# Antibody variants against an actinomycete polyketide synthase

The site on this polyketide synthase from Actinomycetes is chemically mixed. Aromatic and aliphatic side chains lie on helices and loops among several acidic residues, histidines and an arginine. A binder has to cover nonpolar surface while leaving the neighboring charges and backbone groups either paired or in water.

The target sequence, which may be a single domain of the enzyme, is: MLSAIVVNRMEPRYADRVAGLFADLDATDFPARMGTRRRELFAFDGVYLHIQDFPDSDGLAVIDEAWRDADPRFVKICADLTPIVPPYDDTCVAHEDHIAVRSYAWEQS

The binder is an antibody Fv of 232 residues, with this starting sequence: VH: EVQLVQSGAEVKKPGSSVKVSCKASGGVFLFDSISWVRQAPGQGLEWMGGIIIFFGKTNYAQKFQGRVTITADESTSTAYMELSSLRSEDTAVYYCARSYSNRKGGIDSWGQGTLVTVSS VL: NFMLTQPHSVSESPGKTVTISCTRSSGDIRSRSVYWYQQRPGSAPTTVIYRNNKRPSGVPDRFSGSIDSSSNSASLTISGLKTEDEADYYCQSAESRLFYLVFGGGTKLTVL

Co-folded model of the target and the binder:
């Protein structure tokens, strides 16, 4: 199971609106076509965390491919999120700058 | 499948400006990162700058900072590079180039090139 | 702020193998992917290797890319050389945190 974590800013009042956008997306077959097994959204003190689990694939490569493929549903949700889930800071100038680097992993066998 | 078509050759005088266009088709322009790369006669490829369209971010090579402006028009799927205060050493072929969608890395599509000749 | 250094020229006979090096002056070669472009005279460049070692559709499998961490370099290897491979070859990488592409100086490949 490979998790990928996207980090952005989000004011707390937008949390339900963002959840609604992903709920609409997750009601389609797009998550299955992308390879997303599980999605969780977290907010902490203006920090937004979007966790996706990819059981069969490298999560970073899957997200990179989604940007390359530009499925209309992916393009739409990216555009809808922009005004309410802005970049973490000014150094985040491309999609890849928003993805957390895994520094440790352990799993009970 | 992504195609980049540039504006035609130009002859310019020293001290003037040139604006080269680059029309993209066959992809989703909002997700493109467009670089401008020039090549003087007999010389190598030189990155001038680029734009990441989704985030509206530009950056320029130090050598061109202050003389180059790169913009994009989503409604026409067209990127532009304007180079001011032209000198004879700016005579070159100017390429637009598409980086992987919304990435800062490599180039997967090249325009045909635009020859800009600067002479008195 | 780093440079990529390539040999100015290389030559080899048809059917043989050539390797073109691309050495990074500072920072780890692995921090960003390396790309290779072929440019025939009078033509725009085309991509022959992306993300270190991957080939775009239509590029023959006799083109390969590799990374050598110990020499801080990338290499383009062309086996089974053909006269049509005669071109200029450029490596390219990027800065880690900026949108900033860095090209190597280019290598002229002559097939004798």
């Amino acid at each position: 199971m490979l998790s990928a974590i996207v980090v952005n800013r989000m004011e707390p009042r937008y949390a339900d609106r963002v959840a609604g956008l992903f709920a609409d997306l997750d009601a389609t077959d797009f998550p299955a076509r992308m390879g997303t097994r599980r999605r969780e959204l977290f907010a902490f003190d203006g920090v937004y965390l979007h966790i996706q689990d990819f059981p069969d694939s490298d999560g970073l490569a899957v997200i990179d491919e989604a940007w390359r493929d530009a499925d209309p549903r992916f393009v739409k949700i990216c555009a809808d999120l922009t005004p309410i889930v802005p970049p973490y800071d000014d150094t985040c100038v491309a999609h890849e700058d928003h993805i957390a680097v895994r520094s440790y992993a352990w799993e009970q066998s | 499948e992504v195609q980049l078509v540039q504006s035609g050759a130009e002859v310019k005088k020293p001290g003037s400006s040139v604006k080269v266009s680059c029309k993209a088709s066959g992809g989703v322009f909002l997700f493109d990162s467009i670089s401008w790369v020039r090549q003087a006669p007999g010389q190598g490829l030189e990155w001038m700058g680029g734009i990441i369209i989704f985030f509206g971010k530009t950056n320029y090579a130090q050598k061109f900072q202050g003389r180059v402006t790169i913009t994009a028009d989503e409604s026409t799927s067209t990127a532009y590079m304007e180079l001011s205060s032209l000198r004879s050493e700016d005579t070159a072929v100017y390429y637009c180039a598409r980086s992987y969608s919304n990435r800062k890395g490599g180039i997967d599509s090249w325009g045909q090139g635009t020859l800009v000749t600067v002479s008195s | 702020n780093f440079m990529l250094t390539q040999p100015h020229s290389v030559s080899e006979s048809p059917g043989k193998t050539v390797t073109i090096s691309c050495t990074r002056s500072s920072g780890d070669i692995r921090s960003r992917s390396v790309y290779w472009y072929q440019q025939r005279p009078g033509s725009a460049p085309t991509t022959v290797i992306y993300r270190n070692n991957k080939r775009p559709s239509g590029v023959p499998d006799r083109f390969s890319g590799s990374i050598d961490s110990s020499s801080n370099s990338a290499s383009l290897t062309i086996s089974g050389l053909k006269t049509e491979d005669e071109a200029d070859y450029y490596c390219q990488s990027a800065e880690s945190r900026l949108f900033y592409l860095v090209f190597g100086g280019g290598t002229k490949l002559t097939v004798l």

Every structure and effect described here is computed, and none is confirmed by experiment. Numbering runs sequentially along each chain and follows no antibody scheme. Each variant is compared with the parent sequence, meaning the best design up to that point. The first parent is the starting design, which has no reliably predicted position on the target.

## Heavy-chain Lys57Trp

In the heavy-chain Lys57Trp variant, predicted recognition of the target is poorer than in the parent sequence. The edit replaces a flexible, positively charged side chain in CDR-H2 with a bulky indole. Neither design is placed on the target with confidence, so contacts cannot explain the decline. The edit is dropped.

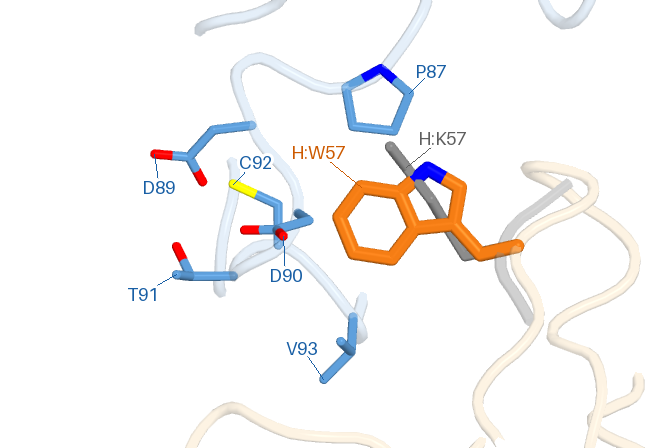
Heavy-chain Lys57Trp is shown with the parent laid onto the variant's pose, the old side chain in gray, the new one in orange, and target residues including Pro87, Asp90 and Val93 in blue. Here and below, any dashes link polar atoms that lie close in one sampled model; a bond that most other predictions lack is treated as absent in the text.

## Heavy-chain Arg103His

With heavy-chain Arg103His, the binder's modelled hold on the target is looser. At this CDR-H3 position, histidine is shorter than arginine and mostly uncharged at neutral pH. Lost reach or charge could matter, but the pose is uncertain before and after the edit. Arginine stays.

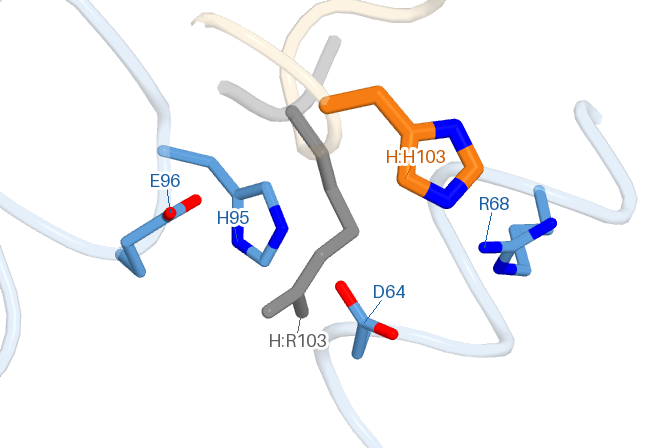
Heavy-chain Arg103His is shown with target Asp64, Arg68, His95 and Glu96.

## Heavy-chain Lys57Ile

Following heavy-chain Lys57Ile, the complex is predicted to show impaired binding. Again there is no dependable pose to interpret. Both an aromatic and a branched aliphatic replacement fall behind lysine, which suggests that hydrophobicity alone is no help at this position in the starting design. The parent sequence is unchanged.

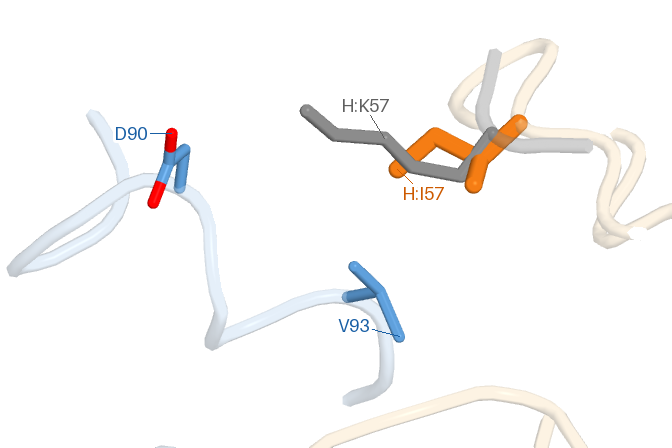
Heavy-chain Lys57Ile is shown with target Asp90 and Val93.

## Heavy-chain Val28Ile + Tyr100Phe

The variant carrying heavy-chain Val28Ile + Tyr100Phe is predicted to recognize the target less well than the parent sequence. One edit adds a carbon to a branched side chain in CDR-H1, and the other removes a hydroxyl from a ring in CDR-H3. The binder's placement remains unresolved, and the loss cannot be assigned to either edit. Neither is kept.

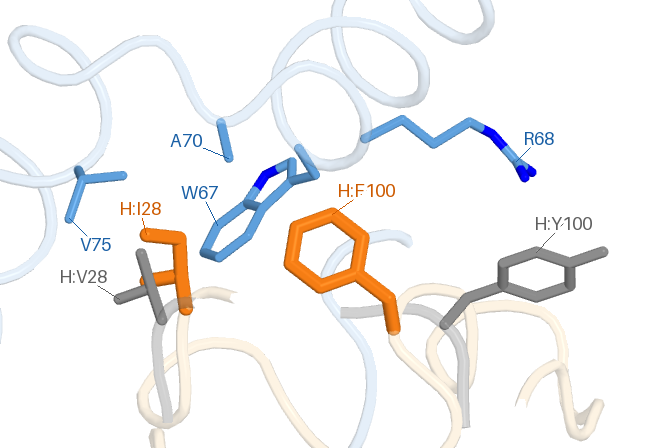
Heavy-chain Val28Ile + Tyr100Phe is shown with target Trp67, Arg68, Ala70 and Val75, the parent overlaid on the variant's pose.

## Heavy-chain Phe31Ile

Heavy-chain Phe31Ile loosens the binder's computed hold on the target. This CDR-H1 position stays hydrophobic but exchanges a broad, flat ring for a smaller branched side chain. Size or shape may therefore matter here, although neither design gives a pose reliable enough to show how. Phenylalanine is retained.

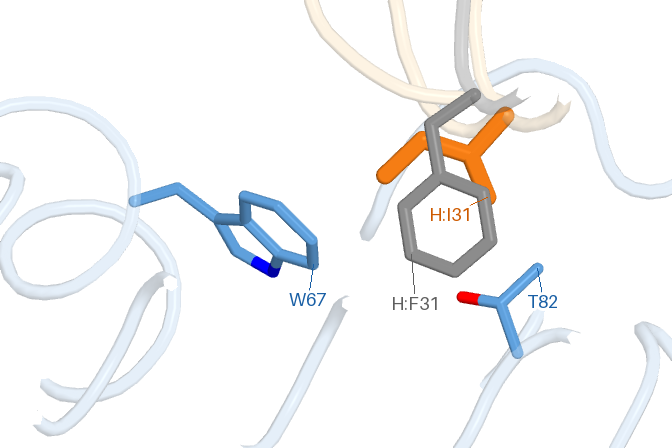
Heavy-chain Phe31Ile is shown with target Trp67 and Thr82, the parent overlaid on the variant's pose.

## Heavy-chain Phe54Leu

Following heavy-chain Phe54Leu, the complex shows greatly improved predicted binding. The binder now takes a well-defined position, in which the new CDR-H2 leucine rests against Trp67 on a target helix.

Leucine is nonpolar like phenylalanine, but smaller and not planar. It plausibly fits beside the target's indole in a way that lets the surrounding loops settle, though the parent offers no trustworthy contacts for comparison. This variant becomes the parent sequence.

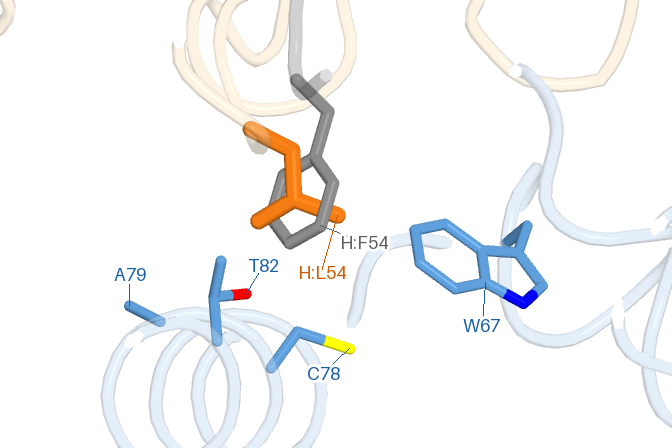
Heavy-chain Phe54Leu is shown with target Trp67, Cys78, Ala79 and Thr82.

## Heavy-chain Tyr100Phe

In the heavy-chain Tyr100Phe variant, predicted recognition is about equal to that of the parent sequence. The tyrosine lies against target Arg68, whereas the phenylalanine makes no consistent contact with the target. A hydrogen bond from heavy-chain Lys57 to the backbone of target Asp90 also disappears.

These interactions seem to contribute little on balance, as can happen when polar groups are served almost as well by water. The parent sequence keeps its tyrosine.

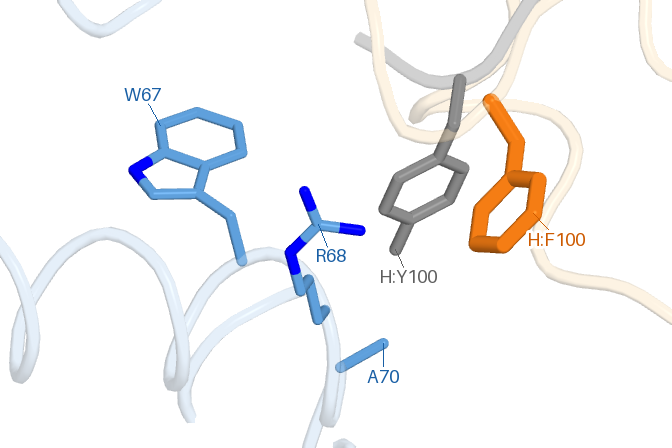
Heavy-chain Tyr100Phe is shown with target Trp67, Arg68 and Ala70.

## Heavy-chain Leu54Asp

With heavy-chain Leu54Asp, the binder's hold on the target is expected to be looser. The leucine's contact with target Trp67 is lost, and the aspartate only grazes target Thr82. CDR-H1 contacts change too: heavy-chain Val28 and Phe31 both leave target Ala70, and the phenylalanine trades target Phe74 for Ala79.

Heavy-chain Asn102 gains a hydrogen bond to target His95, and light-chain Tyr50 meets target Arg68, but these do not make up the difference. A short carboxylate is costly to remove from water and is probably a poor substitute for leucine against a nonpolar surface. Leucine stays.

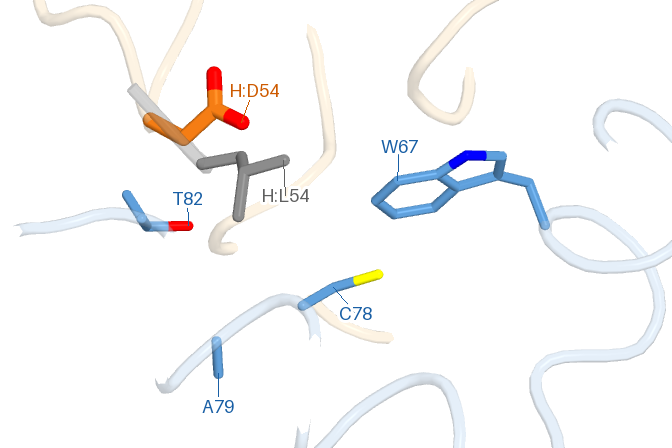
Heavy-chain Leu54Asp is shown with target Trp67, Cys78, Ala79 and Thr82.

## Heavy-chain Phe55Tyr + light-chain Leu98Gly

After heavy-chain Phe55Tyr + light-chain Leu98Gly, the complex is predicted to show improved binding. In CDR-H2, the phenylalanine contacts target Pro87 and His98, while the tyrosine contacts target Pro87 and Thr82. In CDR-L3, the leucine only brushes target Val93, and the glycine makes similarly faint contact with target Thr91 and Val93. Light-chain Phe99 now settles against that valine. Meanwhile heavy-chain Tyr100 leaves target Arg68, and heavy-chain Lys104 leaves target Ala94.

The more polar ring may suit the neighborhood of a threonine, and removing the leucine side chain may give CDR-L3 room to adjust. Neither edit is tested alone, so the gain belongs to the pair. Both enter the parent sequence.

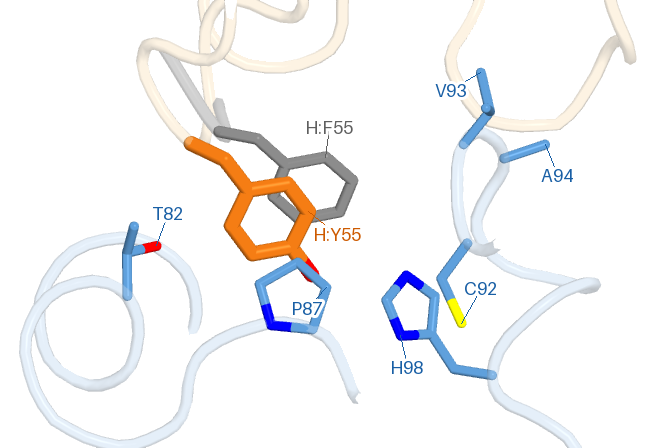
Heavy-chain Phe55Tyr is shown with target residues including Thr82, Pro87, Val93 and His98.

## Heavy-chain Lys104Pro

In the heavy-chain Lys104Pro variant, computed recognition of the target is improved over the parent sequence. The lysine lies against target Asp97 and forms a salt bridge with it. Proline gives this up and sits against target Val93 and Ala94. Nearby in CDR-H3, heavy-chain Ser101 gains contact with target Trp67 and Arg68, and the backbone of heavy-chain Asn102 forms a hydrogen bond with that of target His95.

Heavy-chain Ile52 and Lys57 lose their respective contacts with target Val93 and Asp90, and light-chain Arg51 is no longer close to the like charge of target Arg68. Proline restricts the backbone and offers a compact nonpolar ring, so it may hold CDR-H3 in a shape that matches the target. Reduced repulsion could also help. The edit is carried forward.

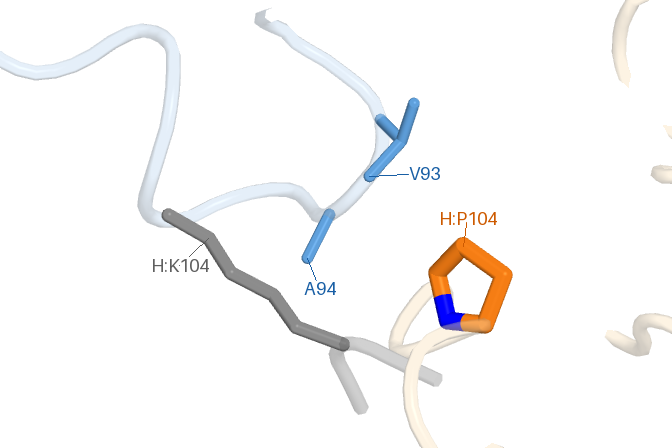
Heavy-chain Lys104Pro is shown with target Val93 and Ala94, the parent overlaid on the variant's pose.

## Heavy-chain Tyr55Ile

Heavy-chain Tyr55Ile gives a looser predicted hold on the target. Tyrosine spans target Thr82 on a helix and Pro87 in a loop, whereas isoleucine reaches only the threonine. Heavy-chain Ile52 regains contact with target Val93 without offsetting the loss. The length and flat face of a ring appear useful for reaching the proline, and tyrosine is retained.

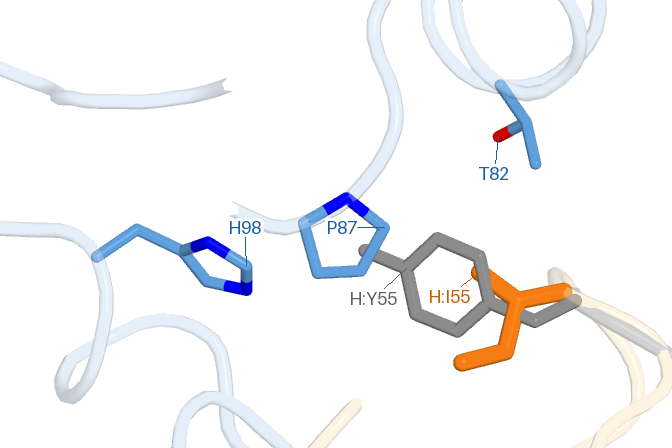
Heavy-chain Tyr55Ile is shown with target Thr82, Pro87 and His98.

## Heavy-chain Arg103Tyr

Following heavy-chain Arg103Tyr, the modelled complex shows impaired binding. The arginine forms a salt bridge with target Asp64, although it also lies near the positive charge of target Arg68. Tyrosine has neither interaction and rests against target Ala94 and Glu96.

Heavy-chain Ile52 and Lys57 gain contact with target Val93, and heavy-chain Tyr55 forms a hydrogen bond to target His98. However, heavy-chain Leu54 leaves target Cys78, light-chain Arg32 loses its hydrogen bond to the backbone of target Thr91, and light-chain Arg97 loses its packing against target Asp90. The salt bridge, with the arrangement it supports, seems worth the nearby repulsion. Arginine stays.

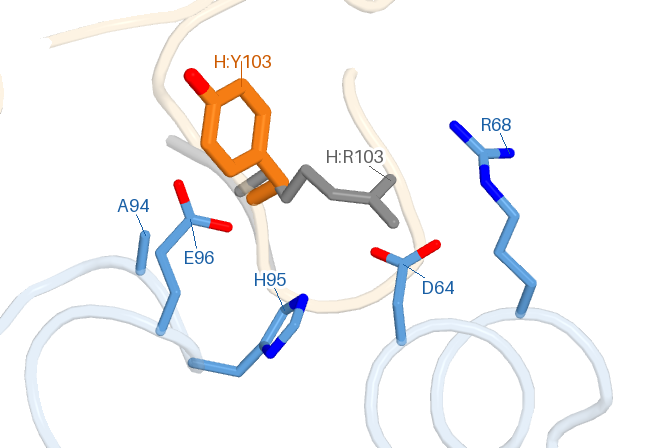
Heavy-chain Arg103Tyr is shown with target Asp64, Arg68, Ala94, His95 and Glu96.

## Heavy-chain Pro104Ser

In the heavy-chain Pro104Ser variant, predicted recognition is poorer than in the parent sequence. Where proline covers target Val93 and Ala94, serine hardly reaches the alanine. The backbone hydrogen bond between heavy-chain Asn102 and target His95 is lost, as is the contact of heavy-chain Ser101 with target Arg68.

In exchange, heavy-chain Tyr100 meets target Arg68 and hydrogen-bonds to the backbone of target Trp67, while light-chain Phe99 contacts target Val93. The backbone bond to target His95 appears with proline and is absent with lysine or serine, supporting the idea that proline organizes the loop. Proline is kept.

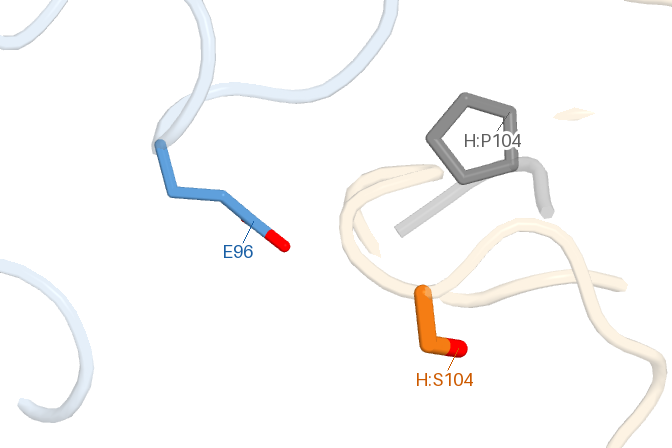
Heavy-chain Pro104Ser is shown with target Glu96, the parent overlaid on the variant's pose.

## Heavy-chain Asn102Lys

With heavy-chain Asn102Lys, the computed hold on the target is looser. Lysine preserves the asparagine's contacts with target Trp67 and His95, including the backbone pairing, and adds hydrogen bonds to target His98 and the backbone of target Val93. Heavy-chain Ile52 also meets that valine.

Elsewhere, packing is lost between heavy-chain Leu54 and target Cys78, heavy-chain Ser101 and target Arg68, and light-chain Arg97 and target Asp90. Accommodating a long, charged side chain may cost more than its new hydrogen bonds return. The edit is dropped.

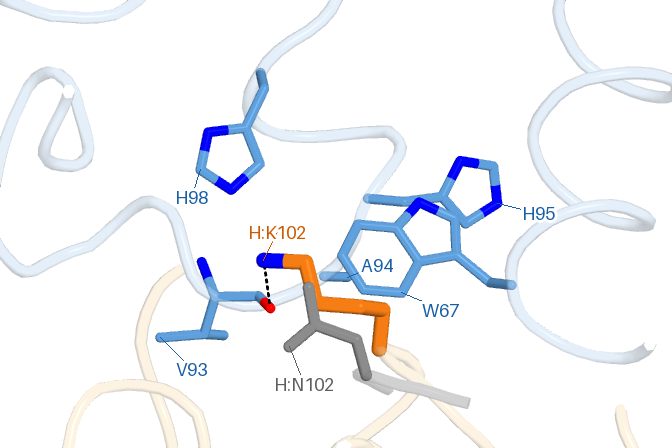
Heavy-chain Asn102Lys is shown with target Trp67, Val93, Ala94, His95 and His98.

## Heavy-chain Leu54Phe

After heavy-chain Leu54Phe, which restores the starting residue, predicted binding is severely impaired. Both side chains contact target Trp67 and Cys78, so the contacts do not explain the drop. The result does mirror the large gain from the opposite edit, suggesting that leucine's size and shape suit this position in both backgrounds. Leucine remains in the parent sequence.

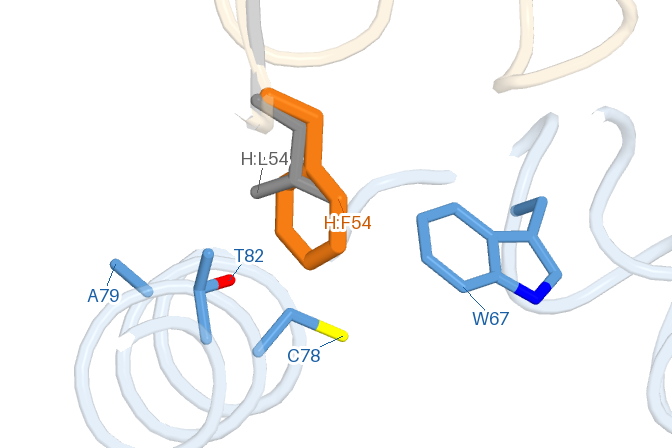
Heavy-chain Leu54Phe is shown with target Trp67, Cys78, Ala79 and Thr82.

## Light-chain Arg97Thr

The light-chain Arg97Thr variant is expected to recognize the target less well than the parent sequence. This CDR-L3 arginine lies along target Asp90 and Thr91 and forms a salt bridge with the aspartate. Threonine still touches the aspartate but loses the other interactions. At target Arg68, heavy-chain Tyr100 replaces heavy-chain Ser101 as a contact.

The decline probably reflects the loss of both charge and reach at this acidic loop. Arginine is retained.

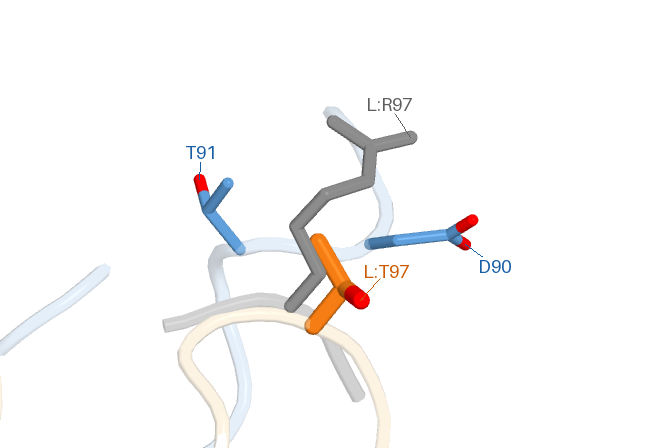
Light-chain Arg97Thr is shown with target Asp90 and Thr91.

## Heavy-chain Leu30His

Heavy-chain Leu30His makes the binder's predicted hold on the target far looser. The CDR-H1 leucine rests on Ala79 in a target helix, and with histidine in its place the binder can no longer be positioned reliably. A polar imidazole may be a poor partner for alanine's methyl group, but there are no dependable new contacts to confirm this. The edit is not kept.

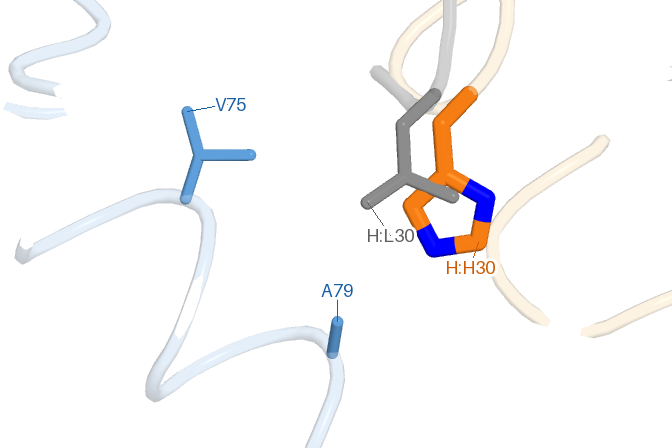
Heavy-chain Leu30His is shown with target Val75 and Ala79.

## Heavy-chain Phe54Leu + Phe55Tyr + Lys104Pro + light-chain Leu98Gly

The best design in the series combines these four edits and is predicted to bind far better than the starting design, with a confidently modelled interface.

Its sequence is: VH: EVQLVQSGAEVKKPGSSVKVSCKASGGVFLFDSISWVRQAPGQGLEWMGGIIILYGKTNYAQKFQGRVTITADESTSTAYMELSSLRSEDTAVYYCARSYSNRPGGIDSWGQGTLVTVSS VL: NFMLTQPHSVSESPGKTVTISCTRSSGDIRSRSVYWYQQRPGSAPTTVIYRNNKRPSGVPDRFSGSIDSSSNSASLTISGLKTEDEADYYCQSAESRGFYLVFGGGTKLTVL

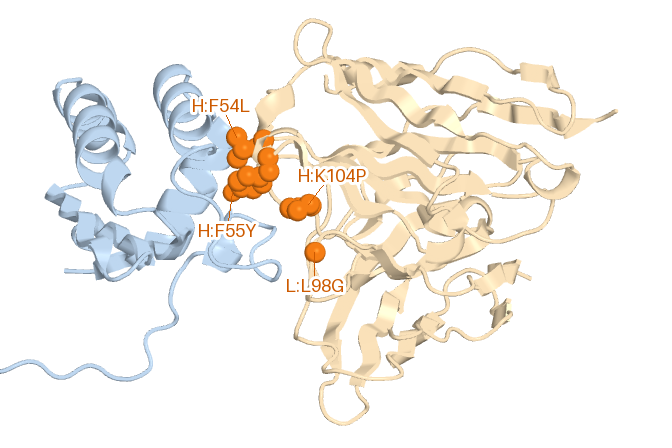
The whole final complex is shown with the target in pale blue, the binder in pale orange and the side chains that differ from the start as orange spheres.

## What this target wants from a binder

On the target's helical, nonpolar surface, the predictions favor hydrophobic side chains of particular shapes. Heavy-chain Phe31 lies against target Trp67, Ala70, Phe74, Val75 and Cys78. Around it, heavy-chain Val28 covers target Ala70 and Val75, heavy-chain Leu30 meets target Ala79, and heavy-chain Leu54 contacts target Trp67 and Cys78. The two leucine positions show the largest effects. An aromatic ring at heavy-chain position 55 extends this surface to target Pro87.

In CDR-H3, the predictions favor proline at heavy-chain position 104, against target Val93 and Ala94, and a compact, neutral asparagine at heavy-chain position 102, whose backbone pairs with target His95. The acidic residues are met by long, positive side chains: heavy-chain Arg103 at target Asp64, light-chain Arg97 at target Asp90, and light-chain Arg32, which is never varied, at target Asp97. Light-chain Gly98 adds a backbone hydrogen bond to target Asp90, though its separate contribution is unknown.

The predictions argue most strongly against phenylalanine at heavy-chain position 54 and histidine at heavy-chain position 30. In the heavy chain they also disfavor aspartate at 54, isoleucine in place of the rings at 31 and 55, lysine at 102, and lysine or serine at 104. They favor keeping the arginines that face target Asp64 and Asp90. An added hydrogen bond or salt bridge does not ensure better predicted binding here, so each is best judged together with its effect on the surrounding packing.